User: The target is a GAF domain-containing protein from Sphingomonas, possibly just one domain of it: MSISFYSVASKPDNESDREKSIARTGILAEPHQEKFHSILDCVRGALHARAAAITIVYQDSTYLVSALGFDAGIYKRSSSLCAHTILSPDSLTVVPDTAADERFAGNPYVDTIEGIRFYIAAPLLDENGAALGALCAFDQKAREVVTEEDRAVLWELKIKAEAIVNSIRGDGEEIPKETLVAPTGVSEAER

The starting binder is a nanobody, numbered sequentially along its chain: QVQLVESGGGLVQPGGSLRLSCAASGITGKVLATGWYRQAPGKQRELVARSYGDLIEVYADSVKGRFTISRDNDKSTVYLQMNSLKPEDTAVYYCNIRIDDEETGDVYDSWGQGTQVTVSS

Predicted complex (target, then binder):
Amino acid sequence: MSISFYSVASKPDNESDREKSIARTGILAEPHQEKFHSILDCVRGALHARAAAITIVYQDSTYLVSALGFDAGIYKRSSSLCAHTILSPDSLTVVPDTAADERFAGNPYVDTIEGIRFYIAAPLLDENGAALGALCAFDQKAREVVTEEDRAVLWELKIKAEAIVNSIRGDGEEIPKETLVAPTGVSEAER
Amino acid sequence: QVQLVESGGGLVQPGGSLRLSCAASGITGKVLATGWYRQAPGKQRELVARSYGDLIEVYADSVKGRFTISRDNDKSTVYLQMNSLKPEDTAVYYCNIRIDDEETGDVYDSWGQGTQVTVSS
């Protein structure tokens, strides 16, 4: 008997450079949730989406370092939708219906009652163009269409989010794993 | 229950100005977006202006430079300043507010009843 399952995202070619850049930002060294809330509210309003988040993909985890309408926290990279977004640093990931997308159909966060059916994300770049994570929006209701205005607004908001991420200054040293701070409310997504 | 009441419409000559107001009451969640739409006879309702937080404003091409959306959070009121009005601006104007319902987590739209703007000599 065969079992089908979703696609696990590969690591990008620049994974080592990404990890050094994340350490330099300090984004994972302490809580930063409230810095992004106005941007996340704008994302939810523009995309008519229940949830929005700032994510950082680091080692075996995806960190939702700020989220509204979904629990912030630490999630497995292997089942993370944003792990796919960082593979395309120059473009949006636009998924009107995750159940109809080969990358995501069968994903634990998709294949459940009230799971994620709409997903859209913009990669968050450092000053060198490395994709550290994503600004994303998602909803339990799929979309028939994602307009050019939707895409343009998300792109503008990602630039604002990048400015915040890149303004959080570490000292340029890699952060020891034991000092990484989980955001308040660590949990798996549940519907 | 959210209620939106528009005012400030009326008859104005071409080149004139109007300021529309939308008073909101009964809001029990976070306002994610505010906007103005319009519908002329025989046409579909179209976006005029929308604001997402205080970060992004979007305007229809036909009104850029002439119309300005704004709001007063203390008065729970949304405004549309309309300058250099043209006959083509004649329509019923509707206020829209997009709200995060904190109890359900749903994002929904609330609409006003509309106010008529007529631009004619």

What does the site look like?

Expert: Every structure and effect here comes from computational prediction, with no binding measurements behind it. The site is mostly helical, covering the target's Ser38 to Ala46 and Glu149 to Lys160, with a loop at His48 to Arg50.

The binder's CDR1 offers Lys30, which pairs with target Asp41, and Leu32, which lies across Asp41, Arg44 and Gly45. Its CDR2 residues Tyr52, Leu55 and Ile56 cover a largely nonpolar patch. In CDR3, Arg98 hydrogen-bonds to the target's Gly45 backbone, Val107 touches its His48, and Asp100 and Asp106 pair with its Arg44 and Arg50.

All mutations are in the binder, and each variant is built on and compared with the best design so far, the reference.

User: Will the target be bound less tightly after Gly105→Asn?

Expert: No, about equally tightly, the prediction says. Glycine at this CDR3 position only grazes target Arg50, while asparagine rests against it, and binder Asp106 gains a salt bridge to target Lys141. Neither brings a net benefit, so the reference stays.

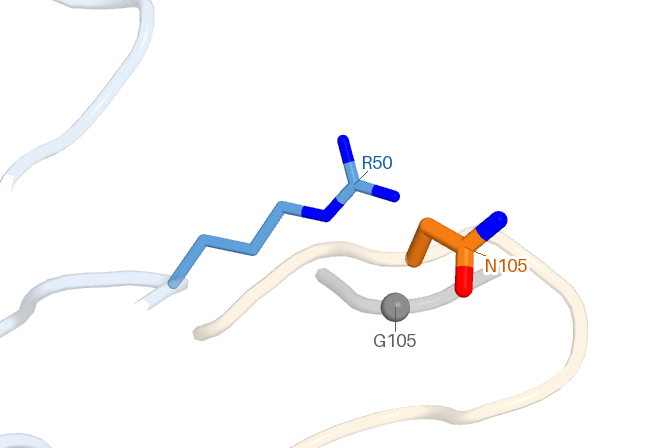
Gly105→Asn beside target Arg50, with the old side chain gray, the new one orange and target residues blue. In every panel, a dashed line is a polar contact in that particular model; some don't hold up in repeat predictions, and the text doesn't count them.

User: Does Tyr108→Thr reduce the predicted affinity?

Expert: No, it is predicted to raise it, and this variant becomes the reference. The tyrosine hardly reaches target His48, and threonine makes no lasting contact. Its neighbours gain hydrogen bonds, however: the Gly105 backbone to target Arg50, and Asp109 to target His48. Removing the bulky ring may let CDR3 settle better.

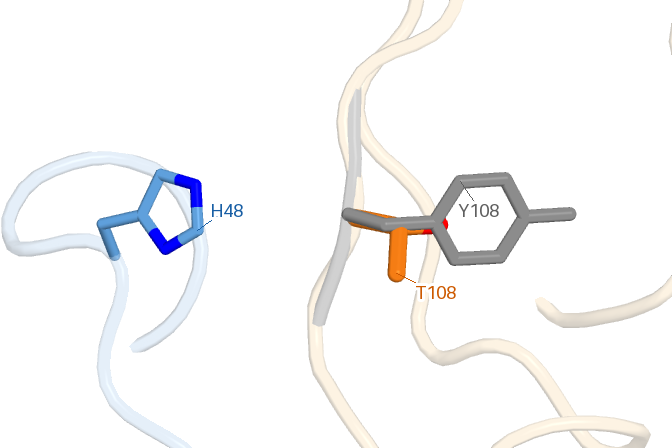
Tyr108→Thr with target His48.

User: I'm curious whether Tyr52→Phe/Val107→Ile leaves the target bound more firmly than the reference does.

Expert: No, about as firmly in the model, so neither mutation is kept. Phenylalanine retains tyrosine's contacts with target Cys42, Gly45 and Ala46 and adds Val153, suggesting the hydroxyl is dispensable. Isoleucine extends valine's reach from target His48 to Arg44 and Ala49, and forms a backbone hydrogen bond to His48. Binder Asp109 loses its own bond to that histidine, which may offset the gains.

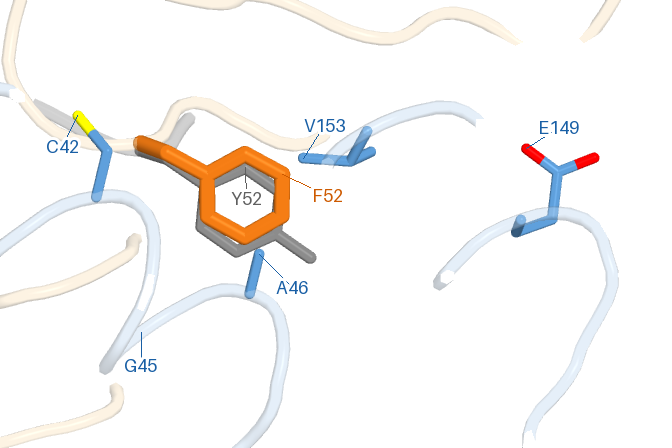
Tyr52→Phe with target Cys42, Gly45, Ala46, Glu149 and Val153.

User: Will Leu32→Thr let the binder engage the target more strongly?

Expert: No, far less strongly, by prediction. Leucine spans target Asp41, Arg44 and Gly45, but the shorter, more polar threonine reaches only Gly45. Binder Tyr52 leaves Gly45, and the hydrogen bonds from Gly105 and Asp109 disappear. New contacts from Tyr52 to target Glu149 and Leu55 to target Leu157 do not compensate. Leucine probably helps seat the whole interface, and it stays.

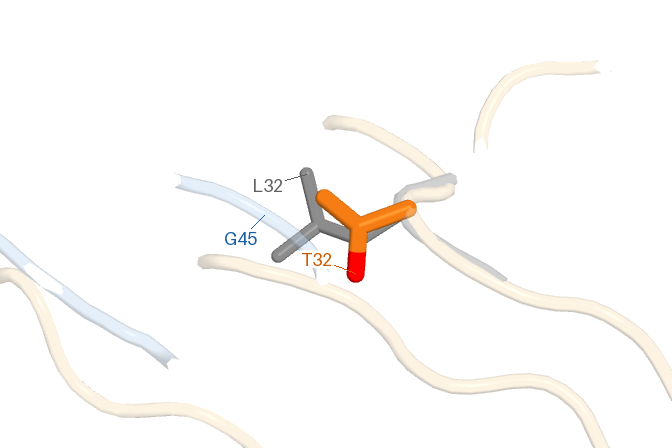
Leu32→Thr with target Gly45, the old binder laid onto the new pose.

User: In which direction does Asp109→Asn push binding?

Expert: Downward, in the prediction. The aspartate in CDR3 hydrogen-bonds to target His48, whereas the similarly sized amide only brushes it. A charged carboxylate is generally the stronger acceptor, which may explain the difference. The reference keeps Asp109.

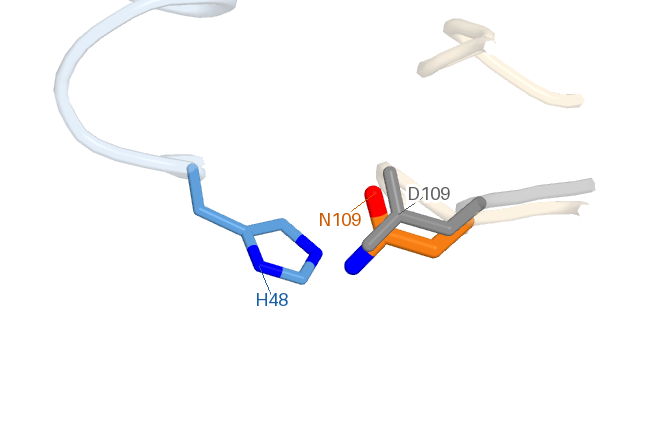
Asp109→Asn with target His48.

User: Will the target be held less tightly after Gly105→Gln?

Expert: No, the computed binding is about the same. Glycine's backbone hydrogen bond to target Arg50 goes, and glutamine makes only glancing contact there. That bond seems to matter little by itself, and the reference is unchanged.

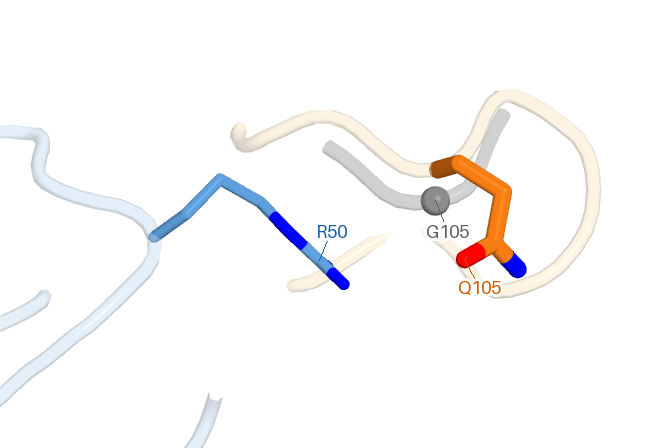
Gly105→Gln with target Arg50.

User: Does Arg98→Lys lower the affinity?

Expert: Yes, it is expected to lower it. Arginine lies against target Gly45 and His48 and hydrogen-bonds to the Gly45 backbone. Lysine still touches Gly45 but bonds to His48 instead, while binder Asp109 loses its bond there. Salt bridges form from the binder's own Arg50 to target Glu149, and from binder Asp106 to target Arg50, without making up the loss. Arginine's longer reach and flat guanidinium group seem to matter beyond its charge, so it stays.

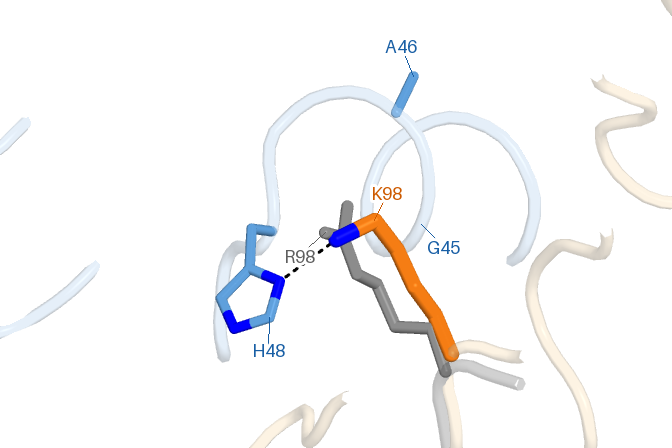
Arg98→Lys with target Gly45, Ala46 and His48.

User: I'd like to know whether Asp109→Gly leaves the target bound more firmly.

Expert: No, less firmly, according to the model, and it is not kept. Without a side chain, position 109 loses its hydrogen bond to target His48. Binder Arg98 also stops resting against target Gly45, which binder Ala33 now touches. The two salt bridges seen with Lys98 appear again, and again accompany weaker predicted binding.

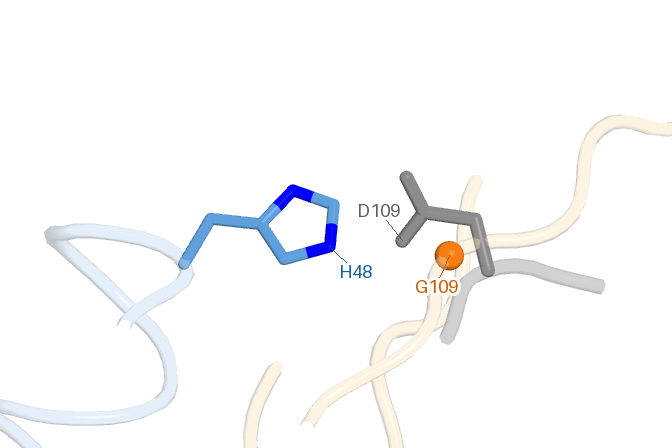
Asp109→Gly with target His48.

User: Will Asp100→Leu make the binder engage more strongly?

Expert: No, less strongly in the prediction. This CDR3 aspartate forms a salt bridge with target Arg44, and leucine scarcely meets that residue. Binder Thr104 takes over from Gly105 in bonding to target Arg50, and Asp109 lets go of target His48. Leucine appears to give up the charge pair without supplying useful contact in return, so the reference stands.

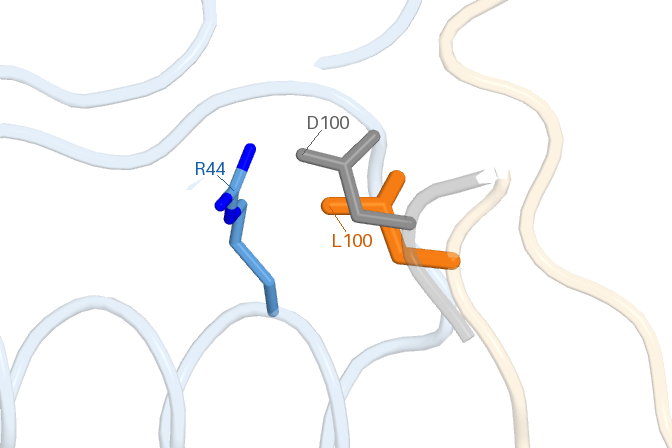
Asp100→Leu with target Arg44.

User: Which way does Asp100→Leu/Asp109→Asn push binding?

Expert: Steeply downward, as modelled. The salt bridge to target Arg44 and the hydrogen bond to target His48 both dwindle to faint contact, and binder Gly105 loses its bond to target Arg50. Each mutation is unfavorable alone, and their costs seem to accumulate. The pair is dropped.

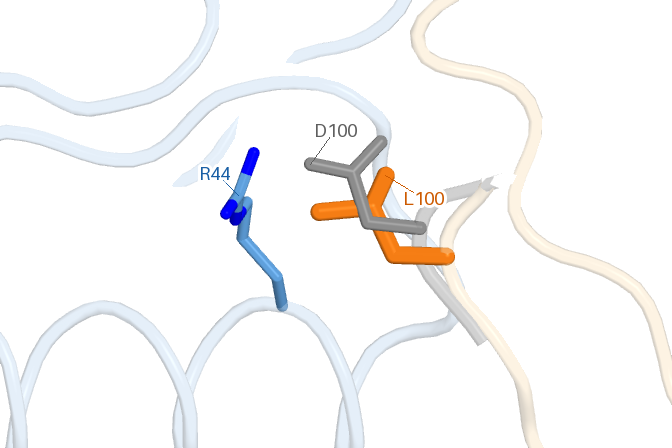
Asp100→Leu with target Arg44, in the variant that also carries Asp109→Asn.

User: Will the target be bound less tightly after Asp100→Val/Gly105→Asn?

Expert: No, it is predicted to be bound more tightly, and this becomes the reference. Valine gives up the salt bridge but, unlike leucine, sits snugly against target Arg44, perhaps along its nonpolar stem. Asn105 trades glycine's backbone bond for contact with target Arg50 and Gly69, while binder Thr104 bonds to that arginine through its backbone. Asp109's bond to target His48 is lost, so it is not indispensable. Asn105 alone is neutral in the starting design and Val100 is never seen alone, so the credit belongs to the pair.

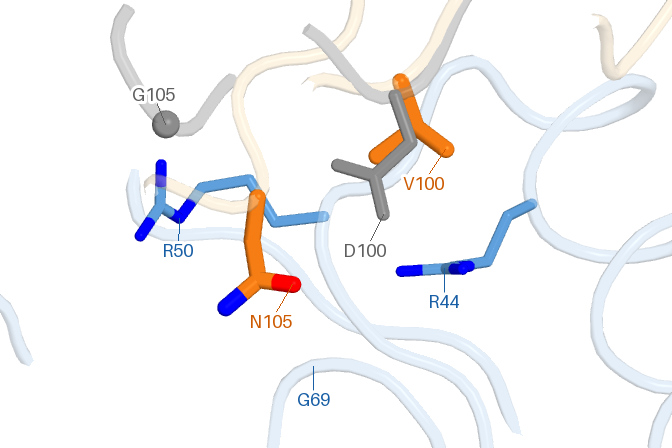
Asp100→Val/Gly105→Asn with target Arg44, Arg50 and Gly69.

User: Does Val107→Ala reduce the affinity?

Expert: Yes, the predicted drop is large. Valine leans on target His48, and alanine's lone methyl keeps no lasting hold on the target. A new hydrogen bond from binder Arg98 to His48 does not rescue it. Since isoleucine is tolerated alongside Phe52, the position seems to need some branched nonpolar bulk. Val107 stays.

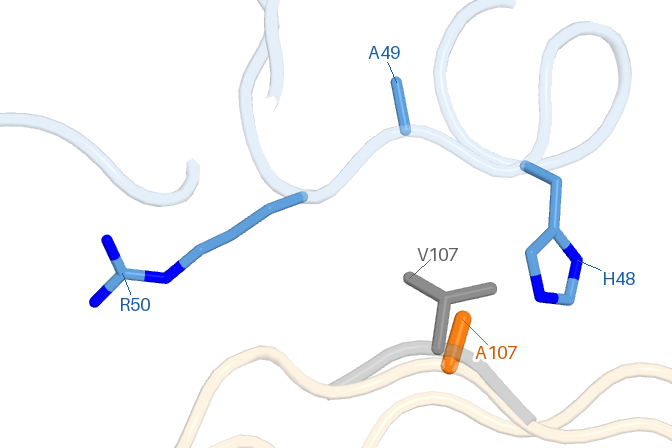
Val107→Ala with target His48, Ala49 and Arg50.

User: I'm curious whether Leu32→Ile/Thr104→Ile leaves the target bound more firmly.

Expert: No, much less firmly by prediction, and both are discarded. Ile32 touches the same target residues as leucine: Asp41, Arg44 and Gly45. Ile104 loses threonine's backbone bond to target Arg50 and finds no stable contact. Binder Glu102 gains a salt bridge to target Arg44 but also nears the like-charged Asp41. A shifted CDR3 or a poorer fit at position 32 could be responsible, and this variant cannot separate them.

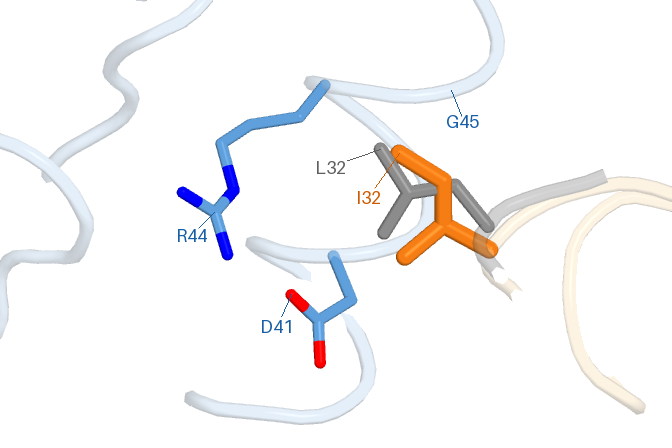
Leu32→Ile with target Asp41, Arg44 and Gly45.

User: Will Ala33→Thr let the binder engage the target more strongly?

Expert: Yes, more strongly in the model, making this the reference. Alanine at this CDR1 position has no consistent target contact, while threonine reaches target Gly45, which binder Tyr52 now leaves. Glycine exposes the helix backbone, and a slightly larger side chain plausibly fills the space above it.

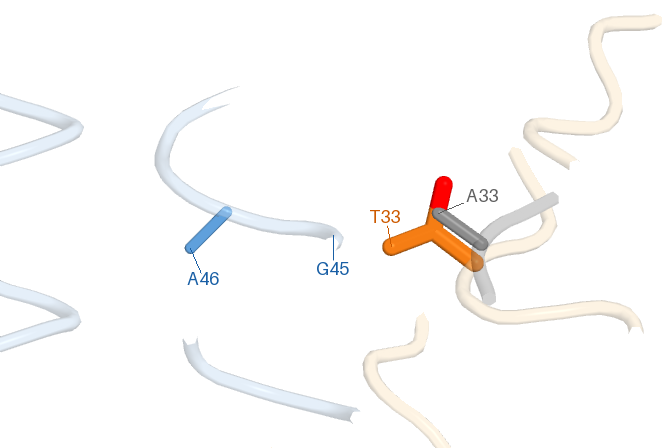
Ala33→Thr with target Gly45 and Ala46.

User: In which direction does Leu32→Phe/Thr33→Tyr push binding?

Expert: Far downward, in the prediction, so the reference stays. Leu32 covers target Asp41, Arg44 and Gly45, and Thr33 meets Gly45, but with both aromatic rings the model cannot place the binder reliably. Crowding against the helix is a reasonable guess, though there are no dependable contacts to confirm it or to single out either mutation.

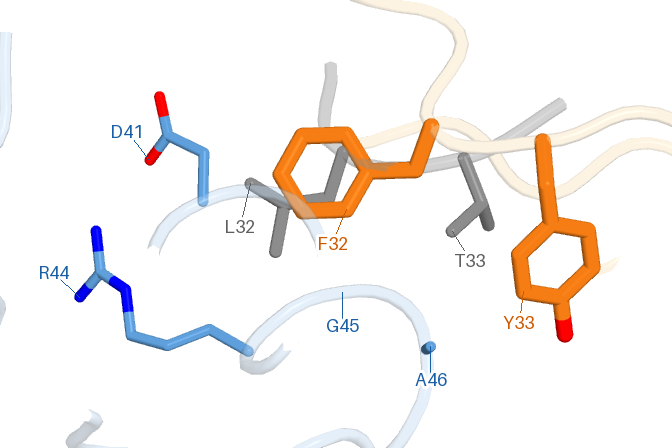
Leu32→Phe/Thr33→Tyr with target Asp41, Arg44, Gly45 and Ala46.

User: Which design comes out best overall?

Expert: The one carrying Ala33→Thr/Asp100→Val/Gly105→Asn/Tyr108→Thr, which has a confidently modelled interface and is predicted to bind far better than the start: QVQLVESGGGLVQPGGSLRLSCAASGITGKVLTTGWYRQAPGKQRELVARSYGDLIEVYADSVKGRFTISRDNDKSTVYLQMNSLKPEDTAVYYCNIRIVDEETNDVTDSWGQGTQVTVSS

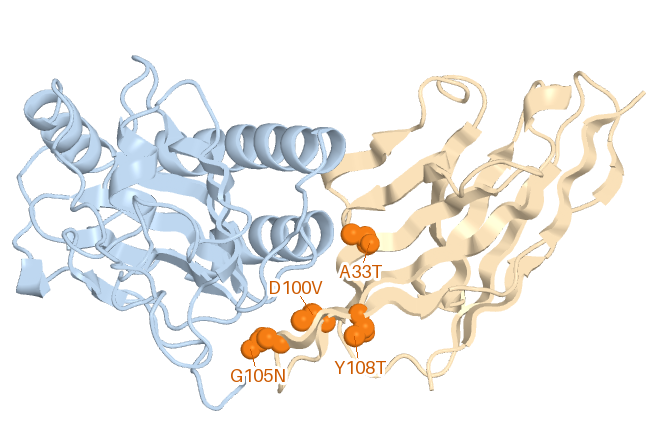
The final complex, target pale blue and binder pale orange, with side chains that differ from the start as orange spheres.

User: What does this target want from a binder?

Expert: The predictions favor a close fit around the target's Gly45 and His48. On the binder, that means leucine at 32, a modest threonine at 33, arginine at 98 to reach the Gly45 backbone, and valine or perhaps isoleucine at 107.

Binder Lys30 pairs with target Asp41, and Tyr52, Leu55 and Ile56 cover the helical patch around target Ile39, Cys42, Val153 and Leu157, though of these binder positions only 52 is varied. Near target Arg44 and Arg50, the predictions favor Val100 together with Asn105, which hydrogen-bonds to Arg44 in the final model, while Thr104 supplies a backbone bond to Arg50. Threonine is preferred to tyrosine at 108, and aspartate to asparagine or glycine at 109.

They argue against shrinking 32 or 107, lysine at 98, leucine at 100, and paired isoleucines at 32 and 104 or paired aromatics at 32 and 33. Extra salt bridges do not appear to repay a poorer fit at the centre of the site.